# Which Side Chains Suit the DUF3077 Domain-Containing Protein from Pseudomonas?

Target, DUF3077 domain-containing protein: MDQATYAIPDSVNLEAALAQASDLLRCAGASASEAGNGLSGHSRSLVLSCMHLVELAKAYVDKSLDGVTTH

Starting binder, the first baseline: SLIKNIKNALEIAEFLSELSRILAKILSSNSSSDDDDDDDDDDDDDDDDKTRKAIRIIQYQIDIDFKLRKRLDKILEKLKKEEEEEEEEEEEE

The predicted pose of the binder on its target:
């Protein structure tokens, strides 16, 4: 019975995985914003589009996390 | 809805991956295609340094997106498996 090594409860693993996904998206958004600050023209527009996609993906992850953590 | 929310996030992450790769390629091409510039202008030096920094940040974002997609895919698979198990238990009649 070596469950202590890698036997993690599914509910805890799901909530932790969603929280980490949300944090990764937060980091990606900050990175995109910083990259855009150093750019102009079409390159800046593309980075800002990436930032908007990151924000949208984070909204879906956060909504999923909210459903898991509140119920 | 939970599965749907995660599917939506995964689709966006896949699109983000394509945009990030395109952006990194564009920035790398612009940065390396102009080498007959001298470094007299400080503003030009700042602009080139900002471009290299942006490339590193975009590459980091691609790595984050890869980790995000793997994590979301695992979560989605786990949730679909749980949904299938509940349906099988409900069909016992």
């Amino acid at each position: 019975m070596d469950q202590a090594t890698y036997a993690i409860p599914d509910s805890v693993n799901l909530e932790a995985a969603l929280a980490q996904a949300s944090d990764l998206l937060r980091c990606a958004g900050a990175s995109a914003s910083e990259a855009g600050n150093g750019l102009s023209g079409h390159s800046r527009s593309l980075v800002l589009s990436c930032m908007h996609l990151v924000e949208l993906a984070k909204a879906y992850v956060d909504k999923s996390l909210d459903g898991v953590t509140t119920h | 809805s939970l599965i749907k929310n995660i599917k939506n996030a995964l689709e966006i992450a896949e699109f983000l991956s394509e945009l990030s790769r395109i952006l990194a390629k564009i920035l790398s091409s612009n940065s390396s295609s102009d080498d007959d510039d001298d470094d007299d202008d400080d503003d030009d030096d700042d602009d080139d340094d900002k471009t290299r920094k942006a490339i590193r940040i975009i590459q980091y974002q691609i790595d984050i997106d890869f980790k995000l997609r793997k994590r979301l895919d695992k979560i989605l698979e786990k949730l679909k498996k749980e949904e299938e198990e509940e349906e099988e238990e409900e069909e016992e009649e």

Every structure and every outcome described here is a model's prediction, and no experiment has yet tested any of them.

## Two helices against the target

Step 1. What happens when L23->Y, on binder helix 1, is combined with I57->P, on helix 2?

Result: predicted affinity decreases, and the baseline stands. L23 lies against target S43, L46 and V47, and I57 against target S31, E34 and A35. With both substitutions the model finds no placement it trusts, so no new contacts can be read. Proline tends to disrupt a helix, which may be part of the trouble, but the pair doesn't show which change costs more.

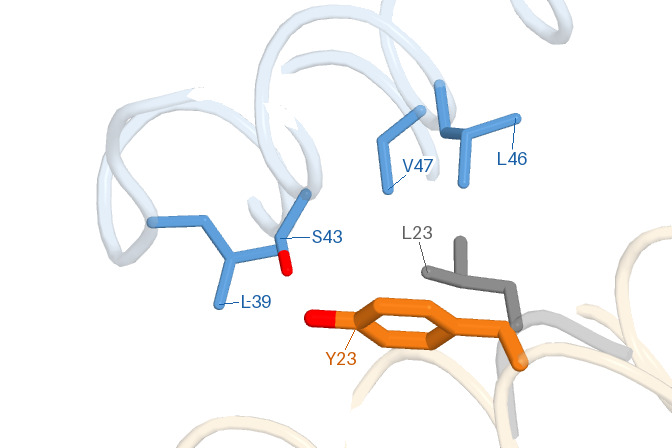
Close-up of L23->Y with target residues L39, S43, L46 and V47 in blue, the old side chain in gray and the new one in orange. Throughout, dashed lines are the polar contacts of just the one model drawn; some don't hold up in repeat predictions, and the text doesn't count them.

Step 2. Near the start of helix 1, L2->N brings in a polar side chain; far along helix 2, R71->L removes a charged one. How does the pair fare?

Result: predicted affinity increases, and this design becomes the baseline. N2 keeps target S64 but gives up V68, while the neighboring binder residue I6 gains S64. R71 had touched target A17 and Q20, with a hydrogen bond to Q20. L71 loses that bond but reaches I8, A17, Q20 and A21. A nonpolar side chain probably suits this largely nonpolar patch, though the two effects are not separated.

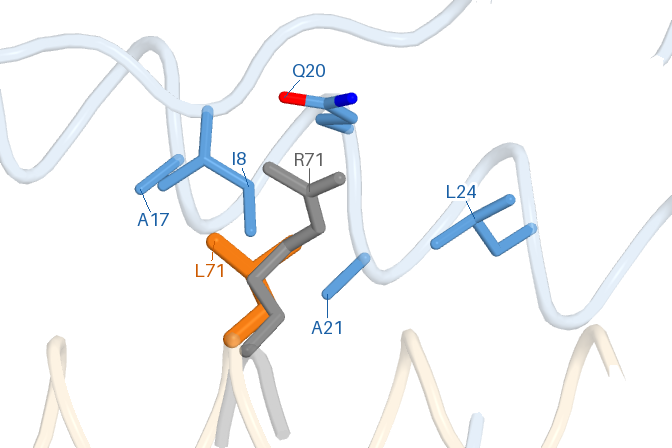
Close-up of R71->L with target residues I8, A17, Q20, A21 and L24.

Step 3. Do N8->H and I26->V, both on helix 1, matter to the design?

Result: predicted affinity is about unchanged, so the baseline stays. Asparagine and histidine both rest against target Y60. I26 only grazes target H42, S43 and L46, and V26 keeps just a light touch on S43. Valine is slightly smaller than isoleucine, and so little contact was at stake that a small effect seems reasonable.

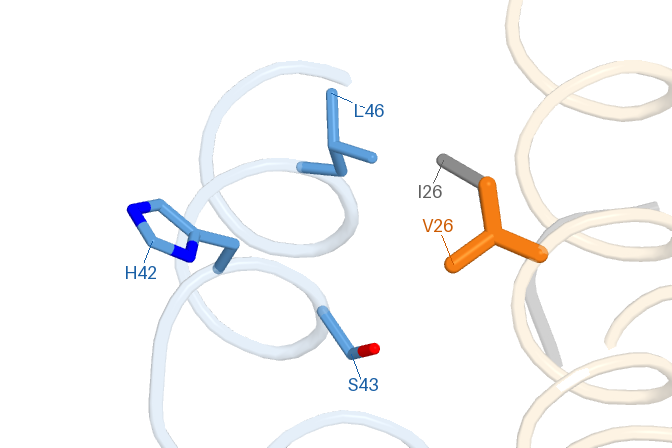
Close-up of I26->V with target residues H42, S43 and L46.

## Around target S31, E34 and A35

Step 4. On helix 2, I57->V trims a side chain and E82->D shortens an acid. Does either loss of size show?

Result: predicted affinity holds level, and the baseline is kept. V57 still meets target S31 and A35 but no longer E34. At position 82, both acids come only lightly near target L14. Valine remains nonpolar and branched like isoleucine, which may be why the trimmed contact costs so little.

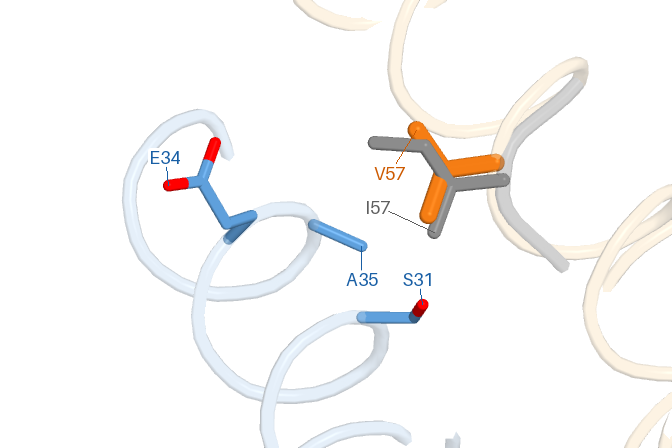
Close-up of I57->V with target residues S31, E34 and A35.

Step 5. What if the same position becomes leucine, I57->L, while its neighbor changes too, I58->M?

Result: predicted affinity increases, and the pair is carried forward. L57 keeps target S31, E34 and A35, and its backbone now forms a hydrogen bond to S31. I58 had brushed target A35 and V47; M58 sits firmly against V47. Elsewhere, binder I64 gains target C27 and A28, while N5 loses K63. Both new side chains are still nonpolar, which plausibly suits A35 and V47, but the gain belongs to the pair.

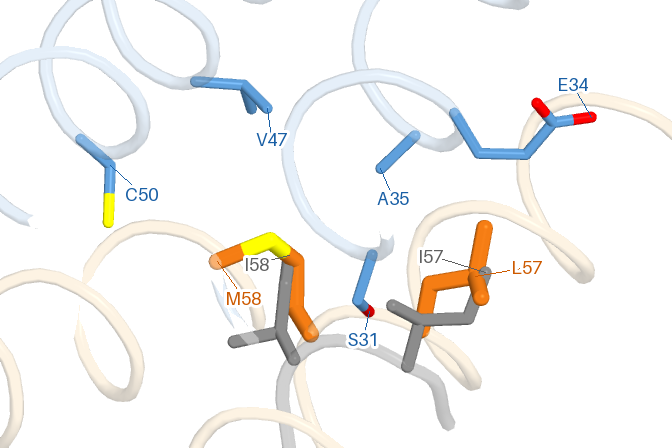
Close-up of I57->L and I58->M with target residues S31, E34, A35, V47 and C50.

## Positions 68, 57 and 54 on helix 2

Step 6. Can helix 2 accept a charge at L68->K, together with a large aromatic ring near its end, E89->W?

Result: predicted affinity decreases greatly, and the baseline remains. L68 is nestled against target A21, L24 and L25, whereas E89 has no lasting contact with the target. The variant has no reliable modelled placement. Lysine's charge is a poor match for those nonpolar neighbors, a likely cause, although W89 cannot be cleared.

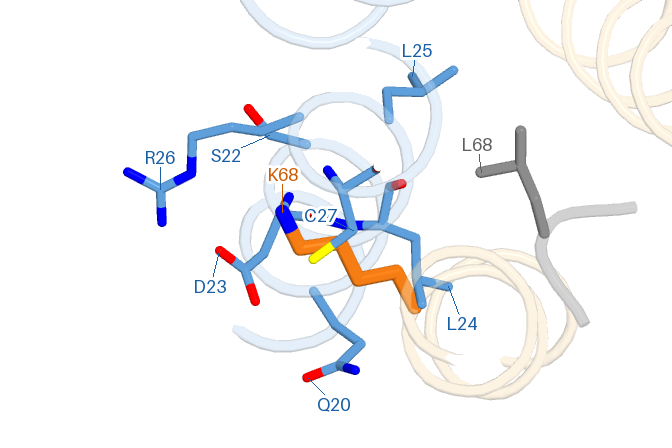
Close-up of L68->K, with the variant laid onto the earlier design's pose, and target residues Q20, S22, D23, L24, L25, R26 and C27.

Step 7. Suppose position 68 stays nonpolar but becomes bulkier, L68->F, while the charge goes to position 57, L57->K. Is that easier to accept?

Result: predicted affinity again falls by a large amount, and the baseline does not move. L57 had its backbone hydrogen bond to target S31 and contacts with S31, E34 and A35; L68 had A21, L24 and L25. Neither set can be traced in the variant, whose placement is unreliable. Phenylalanine may be too bulky at 68, or lysine too polar at 57; the pair leaves both possibilities open.

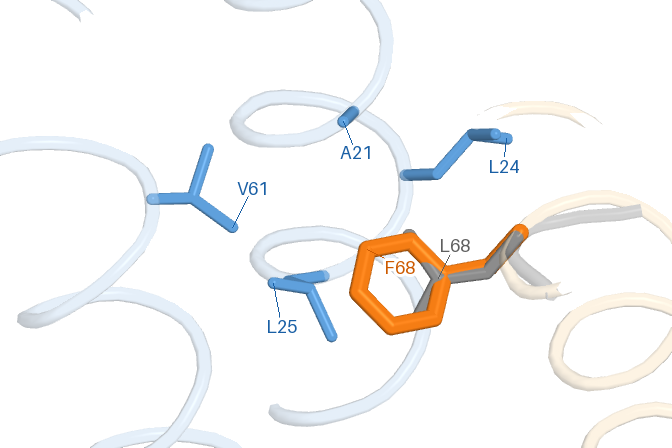
Close-up of L68->F with target residues A21, L24, L25 and V61.

Step 8. Two small residues, one on each helix, grow into leucine: A9->L and A54->L. Is there room?

Result: predicted affinity drops greatly, and the substitutions are not kept. A9 lies lightly beside target A57, Y60 and V61, while A54 sits against target A35 and L39. The model no longer settles on a dependable arrangement. Leucine is much larger than alanine, so crowding is a fair inference, at one site or both.

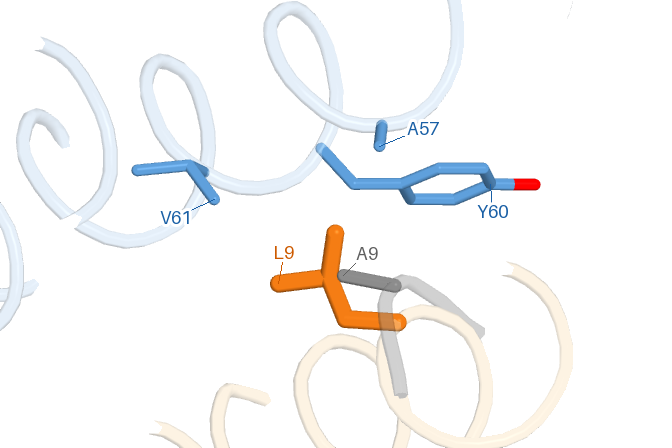
Close-up of A9->L with target residues A57, Y60 and V61.

## Polar and nonpolar positions along both helices

Step 9. What do L23->I on helix 1 and Q61->D on helix 2 do together?

Result: predicted affinity increases, making this the new baseline. I23 retains target L46 and V47. Q61 had only skimmed target A28, S31, A32, C50 and V54; D61 rests against A28, and its side chain hydrogen-bonds to S31 and to the backbone of A32. Binder N5 also regains target K63. A short polar side chain appears to suit position 61, but L23->I may share the credit.

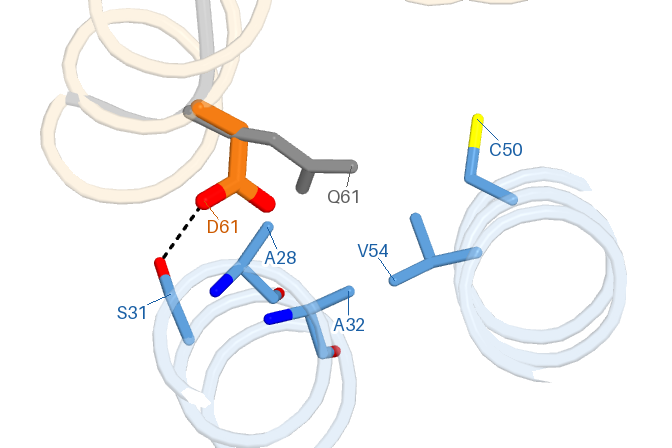
Close-up of Q61->D with target residues A28, S31, A32, C50 and V54.

Step 10. N8->H returns on the new baseline, joined by a charge reversal on helix 2, K78->E. Does the sign of the charge matter?

Result: predicted affinity is nearly the same, and the baseline holds. H8 again meets target Y60, as N8 did. K78 touches target V12 and L14, and E78 keeps only L14. Those two target side chains are uncharged, which may explain why neither sign is clearly preferred.

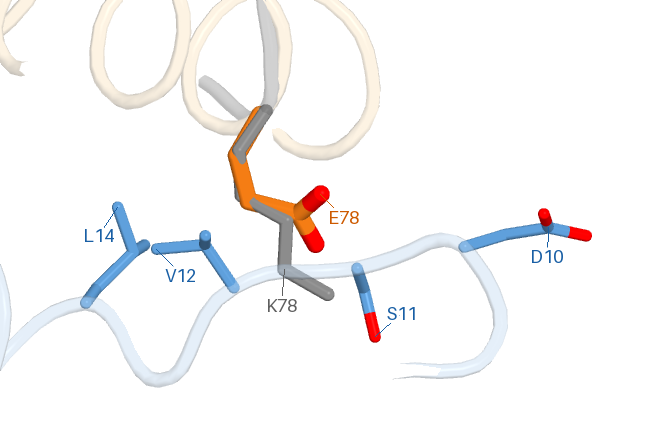
Close-up of K78->E with target residues D10, S11, V12 and L14.

Step 11. How sensitive is the design to I12->L on helix 1 and K50->D at the start of helix 2?

Result: predicted affinity barely moves, so neither substitution is adopted. I12 touches target L53, L56, A57 and Y60, and L12 keeps all but L53. Both K50 and D50 lie against target G38. Leucine and isoleucine are alike in size and polarity, and glycine offers no side chain charge to match or oppose.

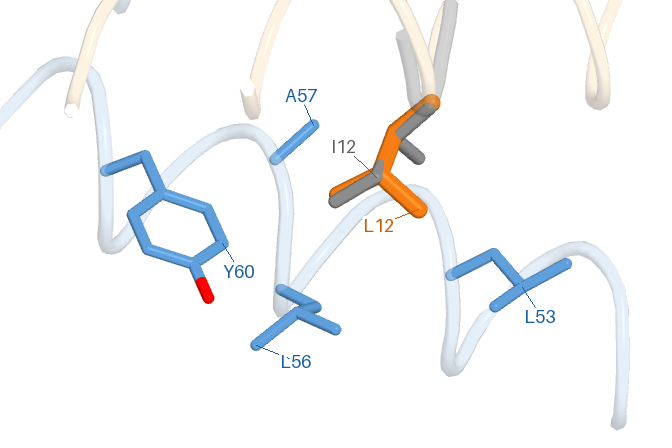
Close-up of I12->L with target residues L53, L56, A57 and Y60.

Step 12. N30->E sits toward the end of helix 1, and D38->P in the loop between the helices. Does the design respond?

Result: predicted affinity stays about level, and the baseline is retained. N30 merely skims target S43, while E30 makes a hydrogen bond to it. Position 38 has no lasting target contact before or after. One added polar contact near the edge of the binder's helix evidently need not raise the prediction; the contacts don't say why.

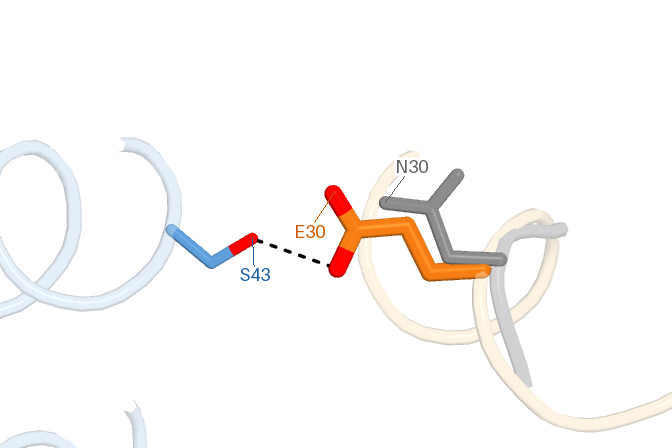
Close-up of N30->E with target residue S43.

Step 13. D61->N removes the negative charge at position 61, and D35->E lengthens an acid in the loop. Is the charge at 61 essential?

Result: predicted affinity is essentially unchanged, with the baseline left in place. N61 still rests against target A28 and hydrogen-bonds to S31, but its other side chain bond goes to the backbone of A28 instead of A32. Position 35 does not contact the target. Asparagine is close to aspartate in size and also polar, so polarity may matter more here than charge.

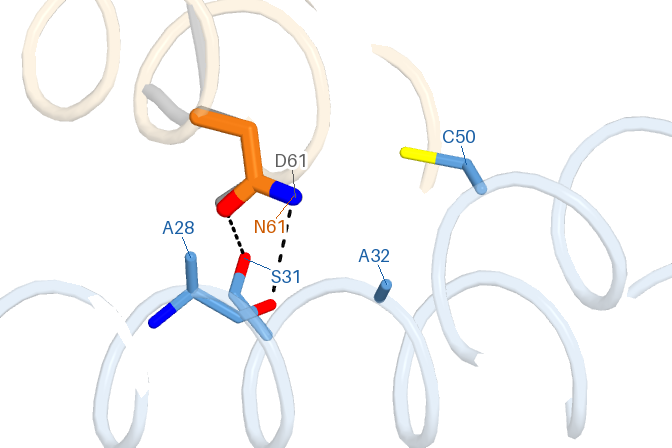
Close-up of D61->N with target residues A28, S31, A32 and C50.

## Target V47, S31 and the A17 patch

Step 14. S31->I changes the binder's own S31, on helix 1, and M58->I restores the starting residue on helix 2. What follows?

Result: predicted affinity increases, and both substitutions enter the baseline. M58 lies against target V47, and I58 meets both A35 and V47. Binder position 31 has no lasting target contact in either form, so its share is unexplained. Isoleucine plausibly suits these nonpolar neighbors, but methionine also came in with a gain, so the two pairs do not rank the residues at 58.

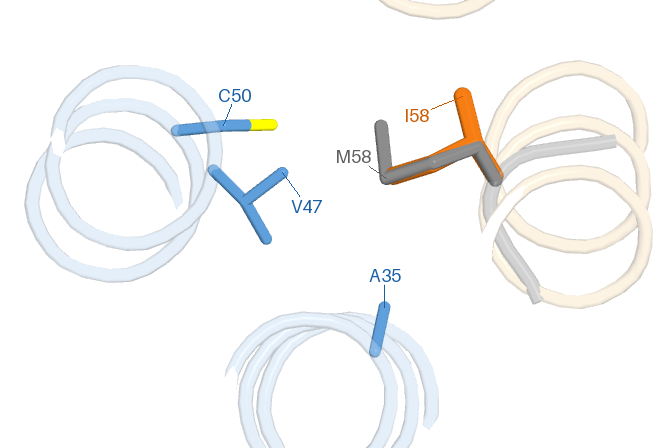
Close-up of M58->I with target residues A35, V47 and C50.

Step 15. On helix 2, what if the binder's Y60 becomes charged, Y60->R, and I75 is trimmed, I75->V?

Result: predicted affinity stays much the same, and the baseline is unaltered. Binder Y60 rests against target S31, a contact R60 does not keep. I75 touches target A17 and L18, while V75 touches L14 and L18. Valine's similar nonpolar character may preserve what matters at 75, and the tyrosine contact seems to count for little.

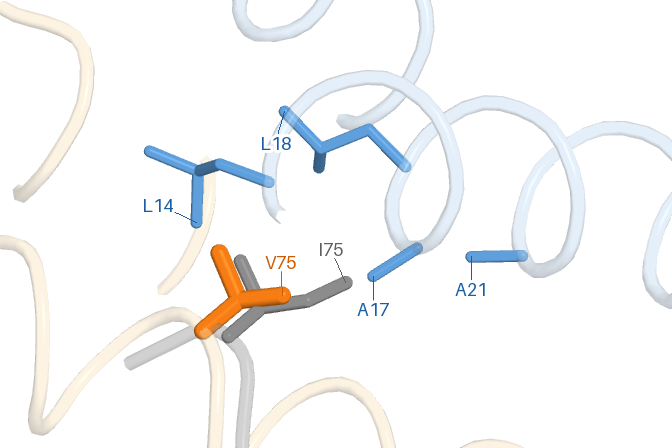
Close-up of I75->V with target residues L14, A17, L18 and A21.

Step 16. N8->H appears again, now beside L71->Q, which makes position 71 polar once more. Can the design absorb it?

Result: predicted affinity decreases greatly, and the baseline is unchanged. L71 had rested against target A17, Q20 and A21; Q71 only skims A17 and Q20. The whole pose shifts: H8 loses target Y60, N5 loses Y60, I6 trades S64 for L14, I12 loses L53 and gains L25, and N2 gains L14. Because N8->H made little difference in two earlier pairs, suspicion falls on glutamine's polarity at 71.

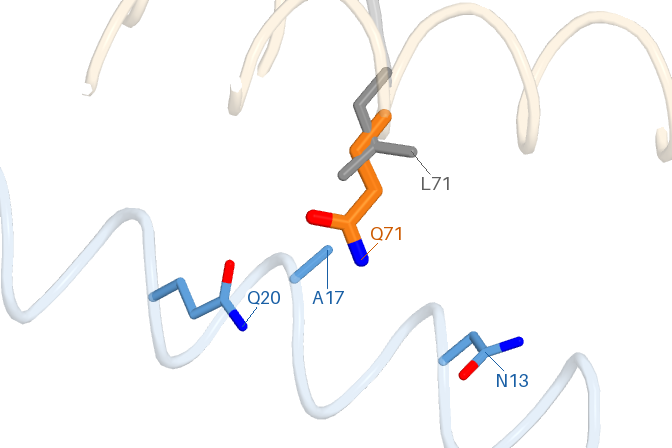
Close-up of L71->Q, with the old binder laid onto the new pose, and target residues N13, A17 and Q20.

## Binder positions 2, 65 and 54

Step 17. N2->I makes position 2 nonpolar again, and D65->F puts an aromatic ring on helix 2. What do they bring?

Result: predicted affinity increases, and the pair joins the baseline. N2 touched target S64; I2 touches S64 and G67. D65 had no lasting contact, whereas F65 lies against target A28, C50 and V54. A large nonpolar ring plausibly suits those neighbors better than an acid, though I2 may also contribute.

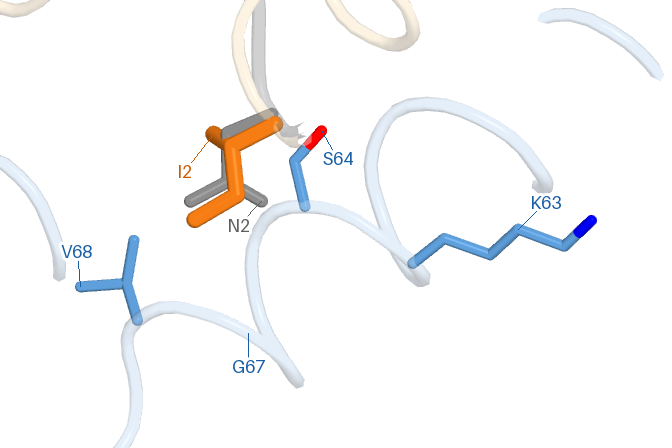
Close-up of N2->I with target residues K63, S64, G67 and V68.

Step 18. A54->L is tried again, this time with A9->Q. Does a different partner on helix 1 change the answer?

Result: predicted affinity falls greatly, and the baseline is kept. A54 rests against target A35 and L39, and A9 grazes A57, Y60 and V61; with both replaced, no trustworthy placement emerges. Leucine's extra bulk at 54 is common to both large losses, which makes it the likelier cause, but A9 also changes each time.

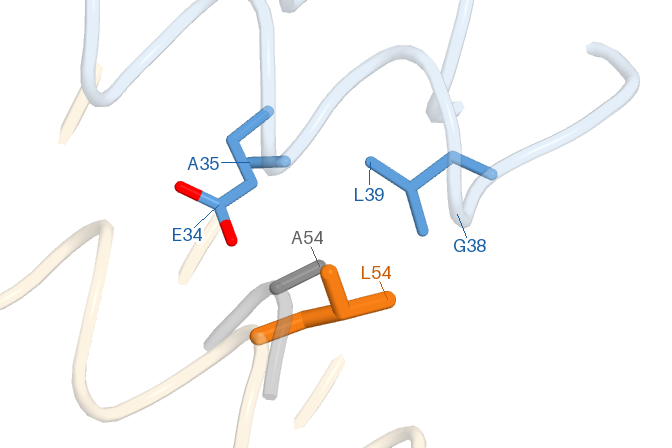
Close-up of A54->L with target residues E34, A35, G38 and L39.

## The best design and what the target wants

The best design overall is the baseline set at step 17, with a predicted affinity far above the start. It differs by L2->I, L23->I, S31->I, I57->L, Q61->D, D65->F and R71->L.

Final design: SIIKNIKNALEIAEFLSELSRIIAKILSSNISSDDDDDDDDDDDDDDDDKTRKAIRLIQYDIDIFFKLRKLLDKILEKLKKEEEEEEEEEEEE

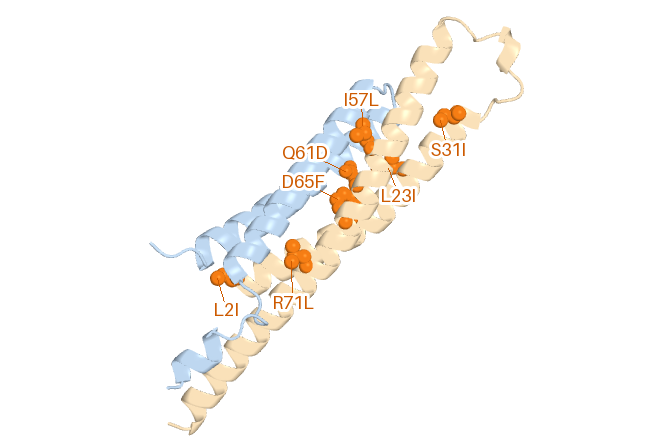
The whole final complex, with the target in pale blue, the binder in pale orange and the side chains that differ from the start shown as orange spheres.

The predictions favor a binder whose two helices offer mostly nonpolar side chains. On helix 2, keep leucine at 68, facing target A21 and L25: both replacements tried there came with large losses, though never alone. Leucine also looks best at 71, beside target A17, Q20 and A21, since the arginine it replaced and the glutamine tried later both ranked lower in their pairs. At 57, a nonpolar side chain suits target S31, E34 and A35; leucine is favored, valine roughly matched isoleucine, and proline and lysine appeared only in losing pairs. Phenylalanine at 65 is a promising partner for target A28, C50 and V54.

Polar groups have their place. At 61, aspartate or asparagine can hydrogen-bond to target S31, and the two score about alike. K53, never varied, forms a modelled salt bridge with target E34.

On helix 1, isoleucine or leucine at 12 serves the target's L56, A57 and Y60, and isoleucine at 23 serves L46 and V47. Position 2 is less settled, because asparagine and isoleucine each arrived in a gaining pair.

What should be avoided? Above all, bulk at 54, where alanine sits close to target A35 and L39, and charge or extra size at 68. Positions 8, 26, 50 and 78 tolerate the changes tried, so they offer little predicted gain from those substitutions.